# Mutating a minibinder against a NifU-family FeS assembly protein

The target is a NifU-family protein of the SUF iron–sulfur cluster assembly system, from Verrucomicrobiota. Its sequence here may cover just one domain.

Target sequence: MSDPLHELYQDIILDHNKRPRHYGRLEGHSLHAEGYNPLCGDKIQVYVKLNQGTLEAVQFEAAACAICKASASMMTEALNGQGLESAEAIAQRVEALLTTDLEVDFEVEGSIAALAGVRKFPARIKCATLPWRTYQAALQGDSRVEAD

The site spans several helices and adjoining loops, and mixes nonpolar and charged side chains. The binder is a 70-residue minibinder with two helices.

Starting binder sequence: SEEEEELYEEAWELFFDFLDANQEILEALNAAAAAAFDDDDDDGDADAAFDRAYREFRRFLRRFFRRRRR

All structures and outcomes here come from computation, and none from experiment. Each candidate mutates the running best, initially the starting binder, and its mutations are carried forward only where stated.

## Candidate 1

In your opinion, does mutating glutamine 23 to isoleucine and arginine 58 to threonine push predicted affinity up or down?

Prediction: Down. Binder Arg58 gives up a salt bridge with target Glu7 and a hydrogen bond to target Gln10, and neither new side chain finds a steady partner. Binder Gln23 only grazes the target beforehand, so the lost arginine is the likelier cause.

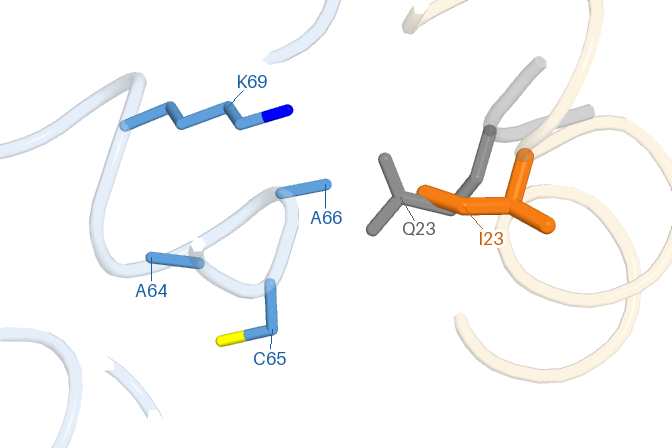
Glutamine 23 to isoleucine, with the old side chain gray, the new one orange, and target Ala64, Cys65, Ala66 and Lys69 blue. Only one of the repeated predictions is pictured each time, with dashes for its possible hydrogen bonds; some don't hold up in repeat predictions, and the text doesn't count them.

## Candidate 2

Would a variant with phenylalanine 16 to proline and tyrosine 54 to arginine be expected to bind less well than the running best?

Prediction: Yes, far less well. In the running best, binder Phe16 rests against target Ile67, Val118, Phe121 and Arg124, while binder Tyr54 meets target Asp11 and Leu14. The variant cannot be placed reliably. Proline may disrupt the first helix, though either mutation could contribute.

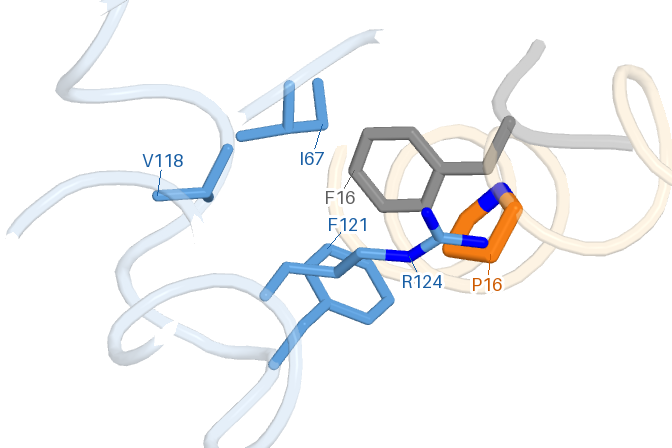
Phenylalanine 16 to proline, overlaid on the earlier design's pose, beside target Ile67, Val118, Phe121 and Arg124.

## Candidate 3

What do glutamine 23 to methionine and arginine 58 to serine do to modelled binding?

Prediction: They weaken it. Methionine only brushes target Ala64 and Cys65, and serine loses arginine's bonds to target Glu7 and Gln10. Some packing against target Lys18 and Pro20 also disappears. A short, neutral side chain probably cannot replace arginine's reach and charge.

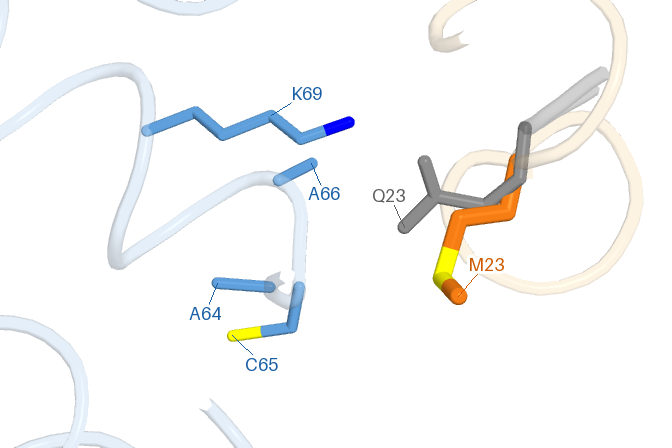
Glutamine 23 to methionine, near target Ala64, Cys65, Ala66 and Lys69.

## Candidate 4

Does asparagine 30 to tyrosine make the computed binder–target association less stable?

Prediction: No, stability is about the same. Asparagine hydrogen-bonds to the target's Asn17 backbone and Lys69, whereas tyrosine packs against both residues and keeps contact with target Pro20. Binder Gln23 gains a hydrogen bond to the backbone of target Ala64. Gains and losses seem to cancel.

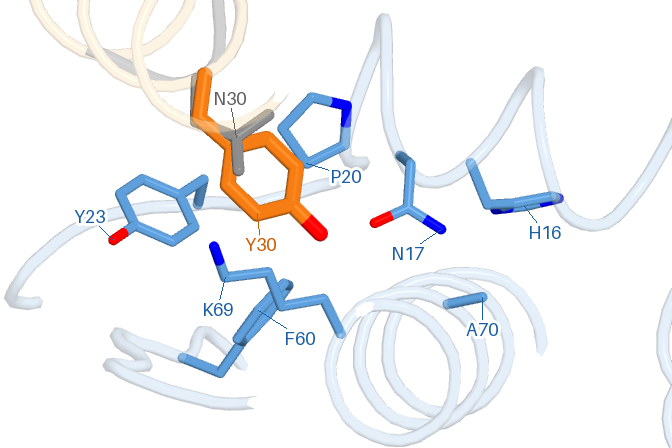
Asparagine 30 to tyrosine, among target residues including Asn17, Pro20, Tyr23 and Lys69.

## Candidate 5

Do phenylalanine 16 to leucine and tyrosine 54 to glutamate weaken or strengthen predicted binding?

Prediction: Neither; it is steady. Leucine still reaches target Ile67 and Arg124, but not Val118 or Phe121. Glutamate stays against target Leu14 and trades a hydrogen bond to target Asp11 for a salt bridge with target Lys18. Nearby salt bridges rearrange, and the new pairings may offset the reduced packing.

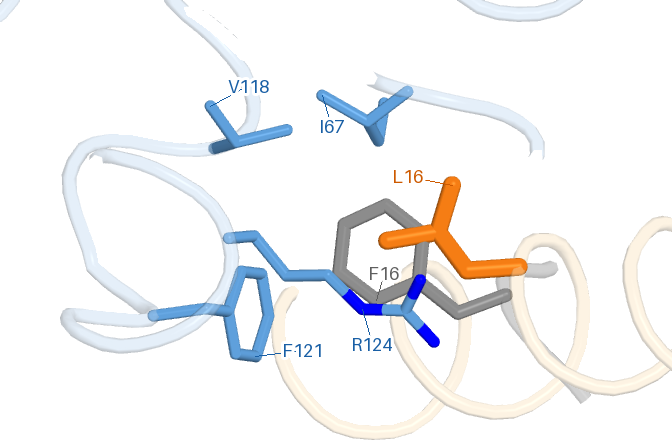
Phenylalanine 16 to leucine, with target Ile67, Val118, Phe121 and Arg124.

## Candidate 6

How would you rate leucine 19 to lysine for its effect on predicted binding?

Prediction: Very harmful, most likely. Binder Leu19 sits against target Ala66, and with lysine there no dependable binding arrangement emerges. The leucine's contact looks modest, but replacing it probably forces a charge into a sheltered, nonpolar spot, where shedding water is costly.

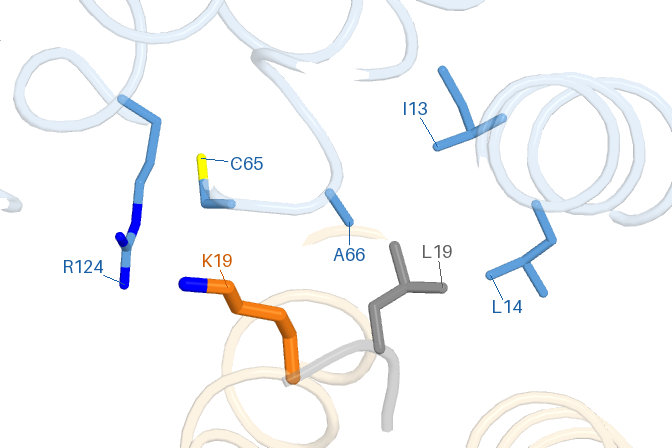
Leucine 19 to lysine, near target Ile13, Leu14, Cys65, Ala66 and Arg124.

## Candidate 7

Do you think tyrosine 54 to phenylalanine and arginine 58 to phenylalanine move computed affinity up or down?

Prediction: Down. Binder Phe54 still touches target Asp11 and Leu14, but lacks the hydroxyl that bonds to the aspartate. Binder Phe58 lies against target Leu5 instead of bonding to target Glu7 and Gln10. New contacts elsewhere, including with target Leu8, apparently do not repay these polar losses.

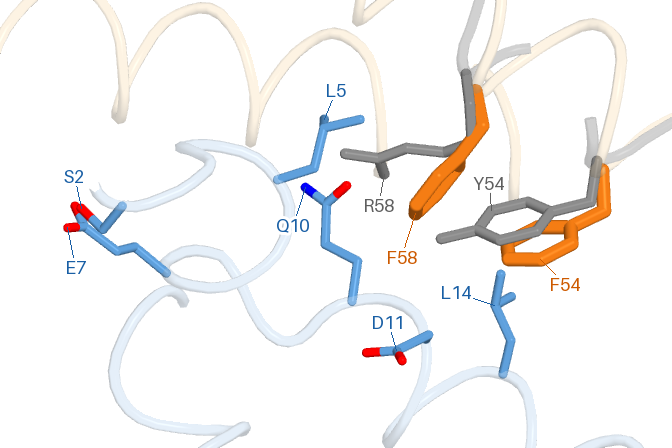
Tyrosine 54 and arginine 58 each to phenylalanine, with target Leu5, Glu7, Gln10, Asp11 and Leu14.

## Candidate 8

With phenylalanine 15 to serine and aspartate 47 to leucine, would the modelled variant bind less well than the running best?

Prediction: Yes, much less well. The mutations remove a ring that covers target Gln10 and Ile13, and a charge that pairs with target Lys18 and Arg19. The variant's position on the target is uncertain, and the two losses cannot be separated.

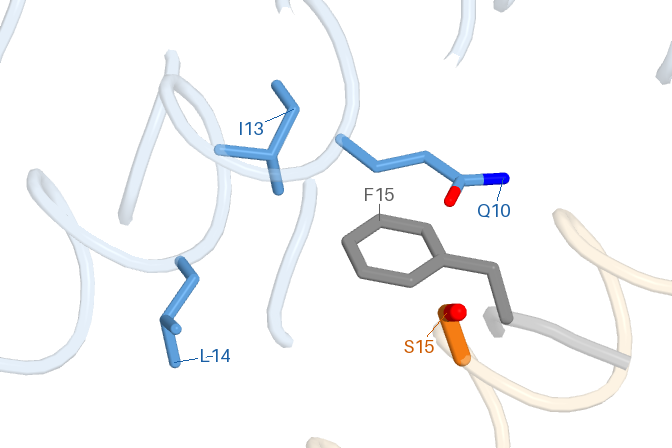
Phenylalanine 15 to serine, beside target Gln10, Ile13 and Leu14.

## Candidate 9

What happens to predicted binding with glutamate 5 to arginine and phenylalanine 15 to leucine?

Prediction: It weakens. Binder Glu5 hardly reaches target Lys120, whereas binder Phe15 lies against target Gln10 and Ile13. Leucine is nonpolar but may be too small to stand in for the ring. That is tentative, since two residues change and the modelled complex is unreliable.

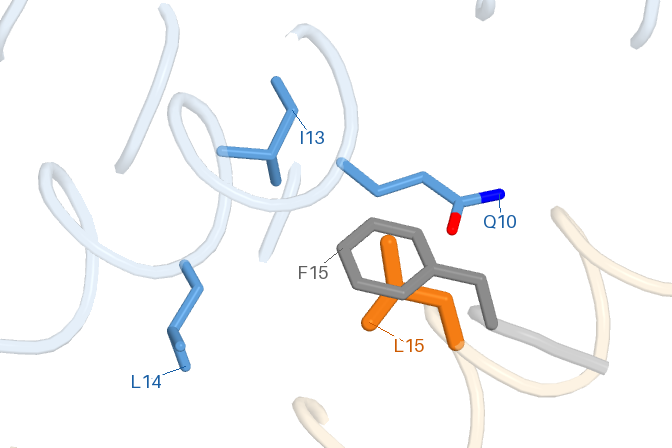
Phenylalanine 15 to leucine, beside target Gln10, Ile13 and Leu14.

## Candidate 10

Do phenylalanine 15 to arginine and glutamine 23 to valine make the modelled association less stable?

Prediction: Yes, far less stable. There is no trustworthy placement from which to read new contacts. Arginine is large, but its charge probably suits target Ile13 poorly. Valine replaces a lightly engaged residue, yet it is a weaker helix former and may add to the cost.

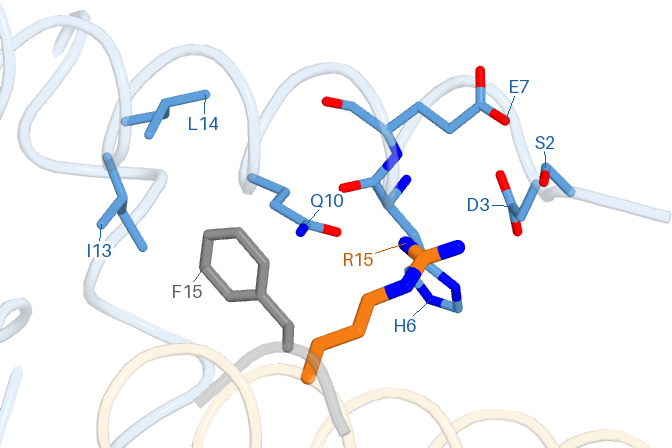
Phenylalanine 15 to arginine, with target residues including Glu7, Gln10, Ile13 and Leu14.

## Candidate 11

Is binding expected to weaken or strengthen with phenylalanine 15 to serine and glutamate 27 to glutamine?

Prediction: It weakens greatly, and the binder's placement is again doubtful. Binder Glu27 only skims target Lys69, which points to lost packing on target Gln10 and Ile13. Every candidate so far that replaces binder Phe15 fares worse, although none changes it alone.

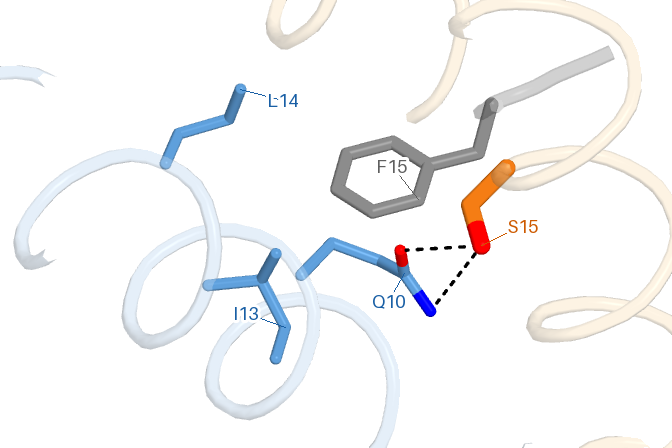
Phenylalanine 15 to serine, shown with target Gln10, Ile13 and Leu14.

## Candidate 12

How does alanine 33 to arginine rate as a change to computed binding?

Prediction: Beneficial, most likely. Alanine scarcely reaches target Pro20, while arginine lies against target Arg19. Packing between the long side chains may outweigh the repulsion of their like charges. Binder Gln23 also gains a hydrogen bond to the backbone of target Ala64, though binder Leu29 leaves target Lys18. This candidate becomes the running best.

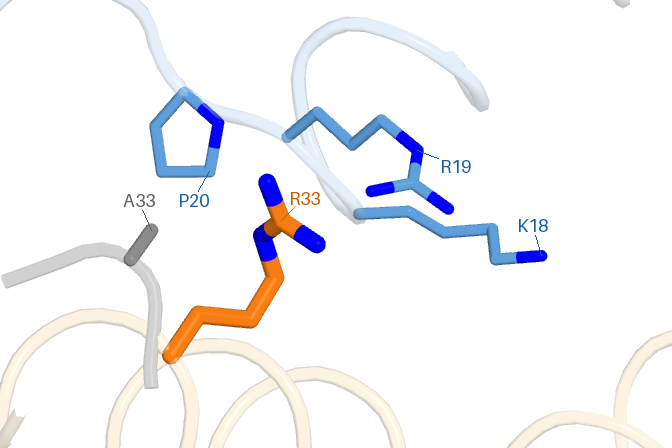
Alanine 33 to arginine, near target Lys18, Arg19 and Pro20.

## Candidate 13

What is your view: do asparagine 30 to alanine and alanine 34 to isoleucine send predicted affinity up or down?

Prediction: Up. Binder Ala34 is barely within reach of target Tyr23, but isoleucine settles against both that ring and target Pro20. Binder Asn30 by now only packs against that proline, as alanine also does. Binder Trp12 regains a hydrogen bond to target His6. Better nonpolar coverage of the loop plausibly explains the pair's gain, and both mutations are carried forward.

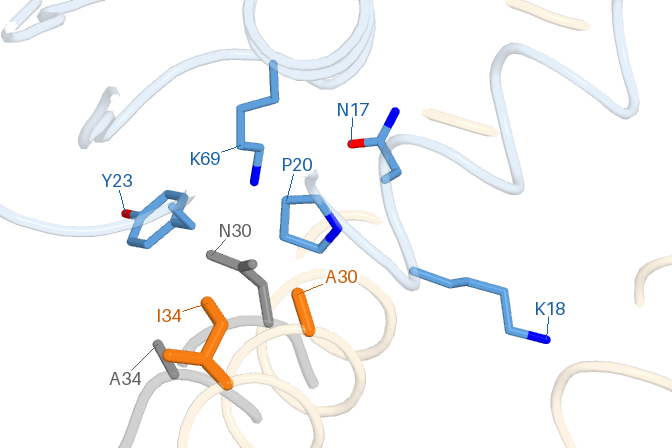
Asparagine 30 to alanine and alanine 34 to isoleucine, with target Asn17, Pro20, Tyr23 and Lys69.

## Candidate 14

Would tryptophan 12 to glutamate and phenylalanine 57 to serine leave predicted binding poorer than in the running best?

Prediction: Yes, far poorer. Binder Trp12 hydrogen-bonds to target His6 and nestles among target Tyr9, Gln10, Ile13, Gly117 and Phe121. Glutamate retains only the last of these. Binder Phe57 merely grazes target Gln10, so the emptied tryptophan site is the likelier cause, though serine could also unsettle the binder's fold.

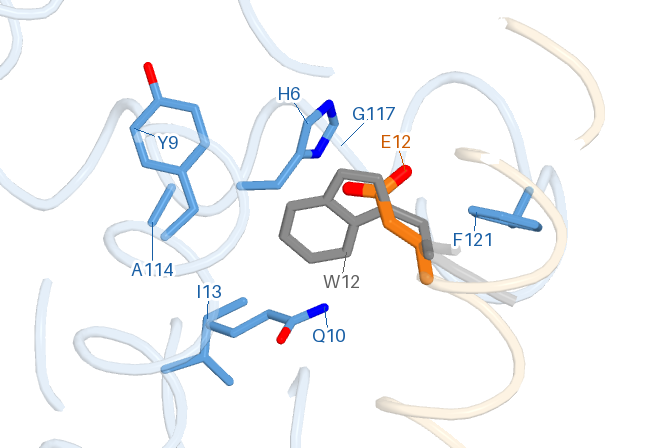
Tryptophan 12 to glutamate, among target His6, Tyr9, Gln10, Ile13, Gly117 and Phe121.

## Candidate 15

What does glutamate 5 to lysine do to modelled binding?

Prediction: Nothing notable; binding holds steady. Glutamate has only a glancing contact with target Lys120, and lysine has no lasting one. The position seems too peripheral for its charge to matter much.

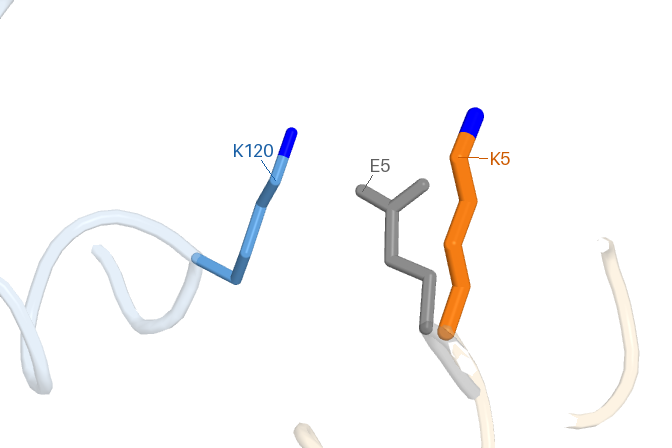
Glutamate 5 to lysine, with target Lys120.

## Candidate 16

Is the computed association less stable with glutamine 23 to aspartate and arginine 33 to glutamate?

Prediction: No, it is about as stable. Aspartate drops the hydrogen bond to target Ala64 and forms a salt bridge with target Lys69, which loses its bridge to binder Glu27. Glutamate packs against target Arg19 as arginine does, suggesting that reach matters more than charge at binder position 33.

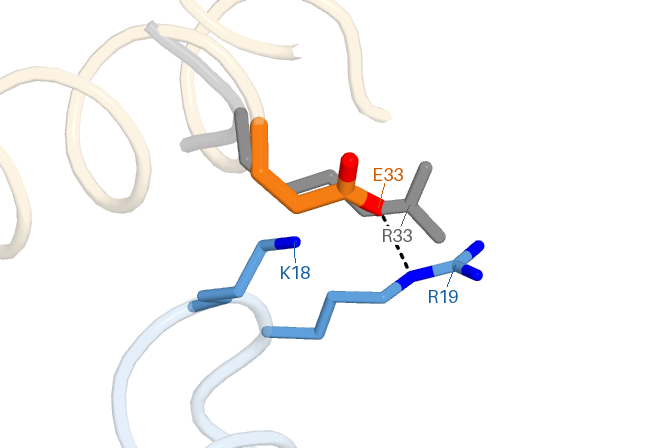
Arginine 33 to glutamate, beside target Lys18 and Arg19.

## Candidate 17

Do phenylalanine 16 to asparagine and arginine 69 to asparagine weaken or strengthen predicted binding?

Prediction: They weaken it. Binder Asn16 touches target Arg124 but abandons target Ile67, Val118 and Phe121, and binder Trp12 loses its hydrogen bond to target His6. Binder position 69 has no regular partner before or after, so a small polar residue facing a nonpolar patch is the probable cause.

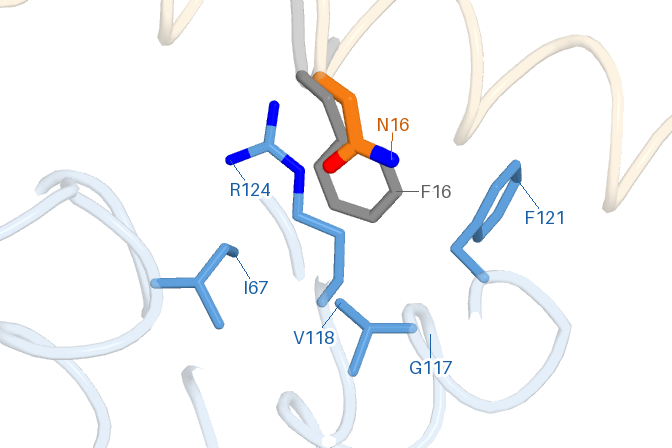
Phenylalanine 16 to asparagine, with target Ile67, Val118, Phe121 and Arg124.

## Candidate 18

How would you rate tyrosine 8 to glutamine and phenylalanine 65 to lysine for modelled binding?

Prediction: Beneficial, most likely. Glutamine turns tyrosine's packing against target Asp3 into a hydrogen bond and still touches target His6. Lysine exchanges a contact with target Met1 for a salt bridge to target Asp3, which binder Arg69 now also pairs with. These bonds probably outweigh repulsion from nearby binder Glu4. Both mutations are kept.

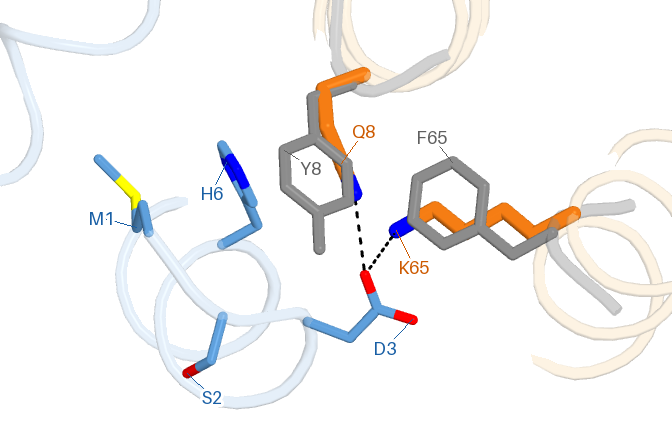
Tyrosine 8 to glutamine and phenylalanine 65 to lysine, near target Met1, Ser2, Asp3 and His6.

## What does this target want from a binder?

Candidate 18 is the best overall and is predicted to bind far better than the starting design. Its new residues are Gln8, Ala30, Arg33, Ile34 and Lys65.

Final binder sequence: SEEEEELQEEAWELFFDFLDANQEILEALAAARIAAFDDDDDDGDADAAFDRAYREFRRFLRRFKRRRRR

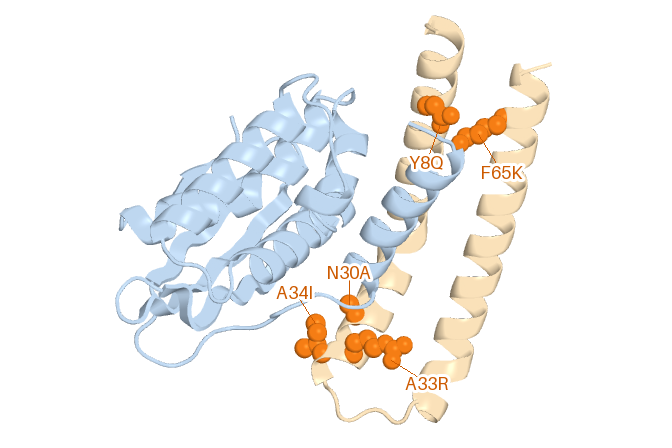
The whole final complex, with the target pale blue, the binder pale orange, and side chains that differ from the start as orange spheres.

The predictions favor a nonpolar core on the binder's first helix: Trp12 between target His6 and Phe121, Phe15 on target Gln10 and Ile13, Phe16 on the patch around target Ile67, and Leu19 on target Ala66. Leucine appears tolerable at position 16, at least alongside glutamate at 54. Of these four core positions, only 19 is tested alone.

Around that core, they favor polar partners for the target's acids: binder Arg58 near target Glu7 and Gln10, and binder Gln8, Lys65 and Arg69 around target Asp3. At the target's Arg19–Tyr23 loop, they favor a long side chain at binder position 33, and isoleucine at 34 paired with alanine at 30. Binder positions 5 and 30 seem to allow some variety.

The changes to avoid, on these predictions, are polar or charged residues in the core, proline within the first helix, and short or nonpolar replacements for binder Arg58.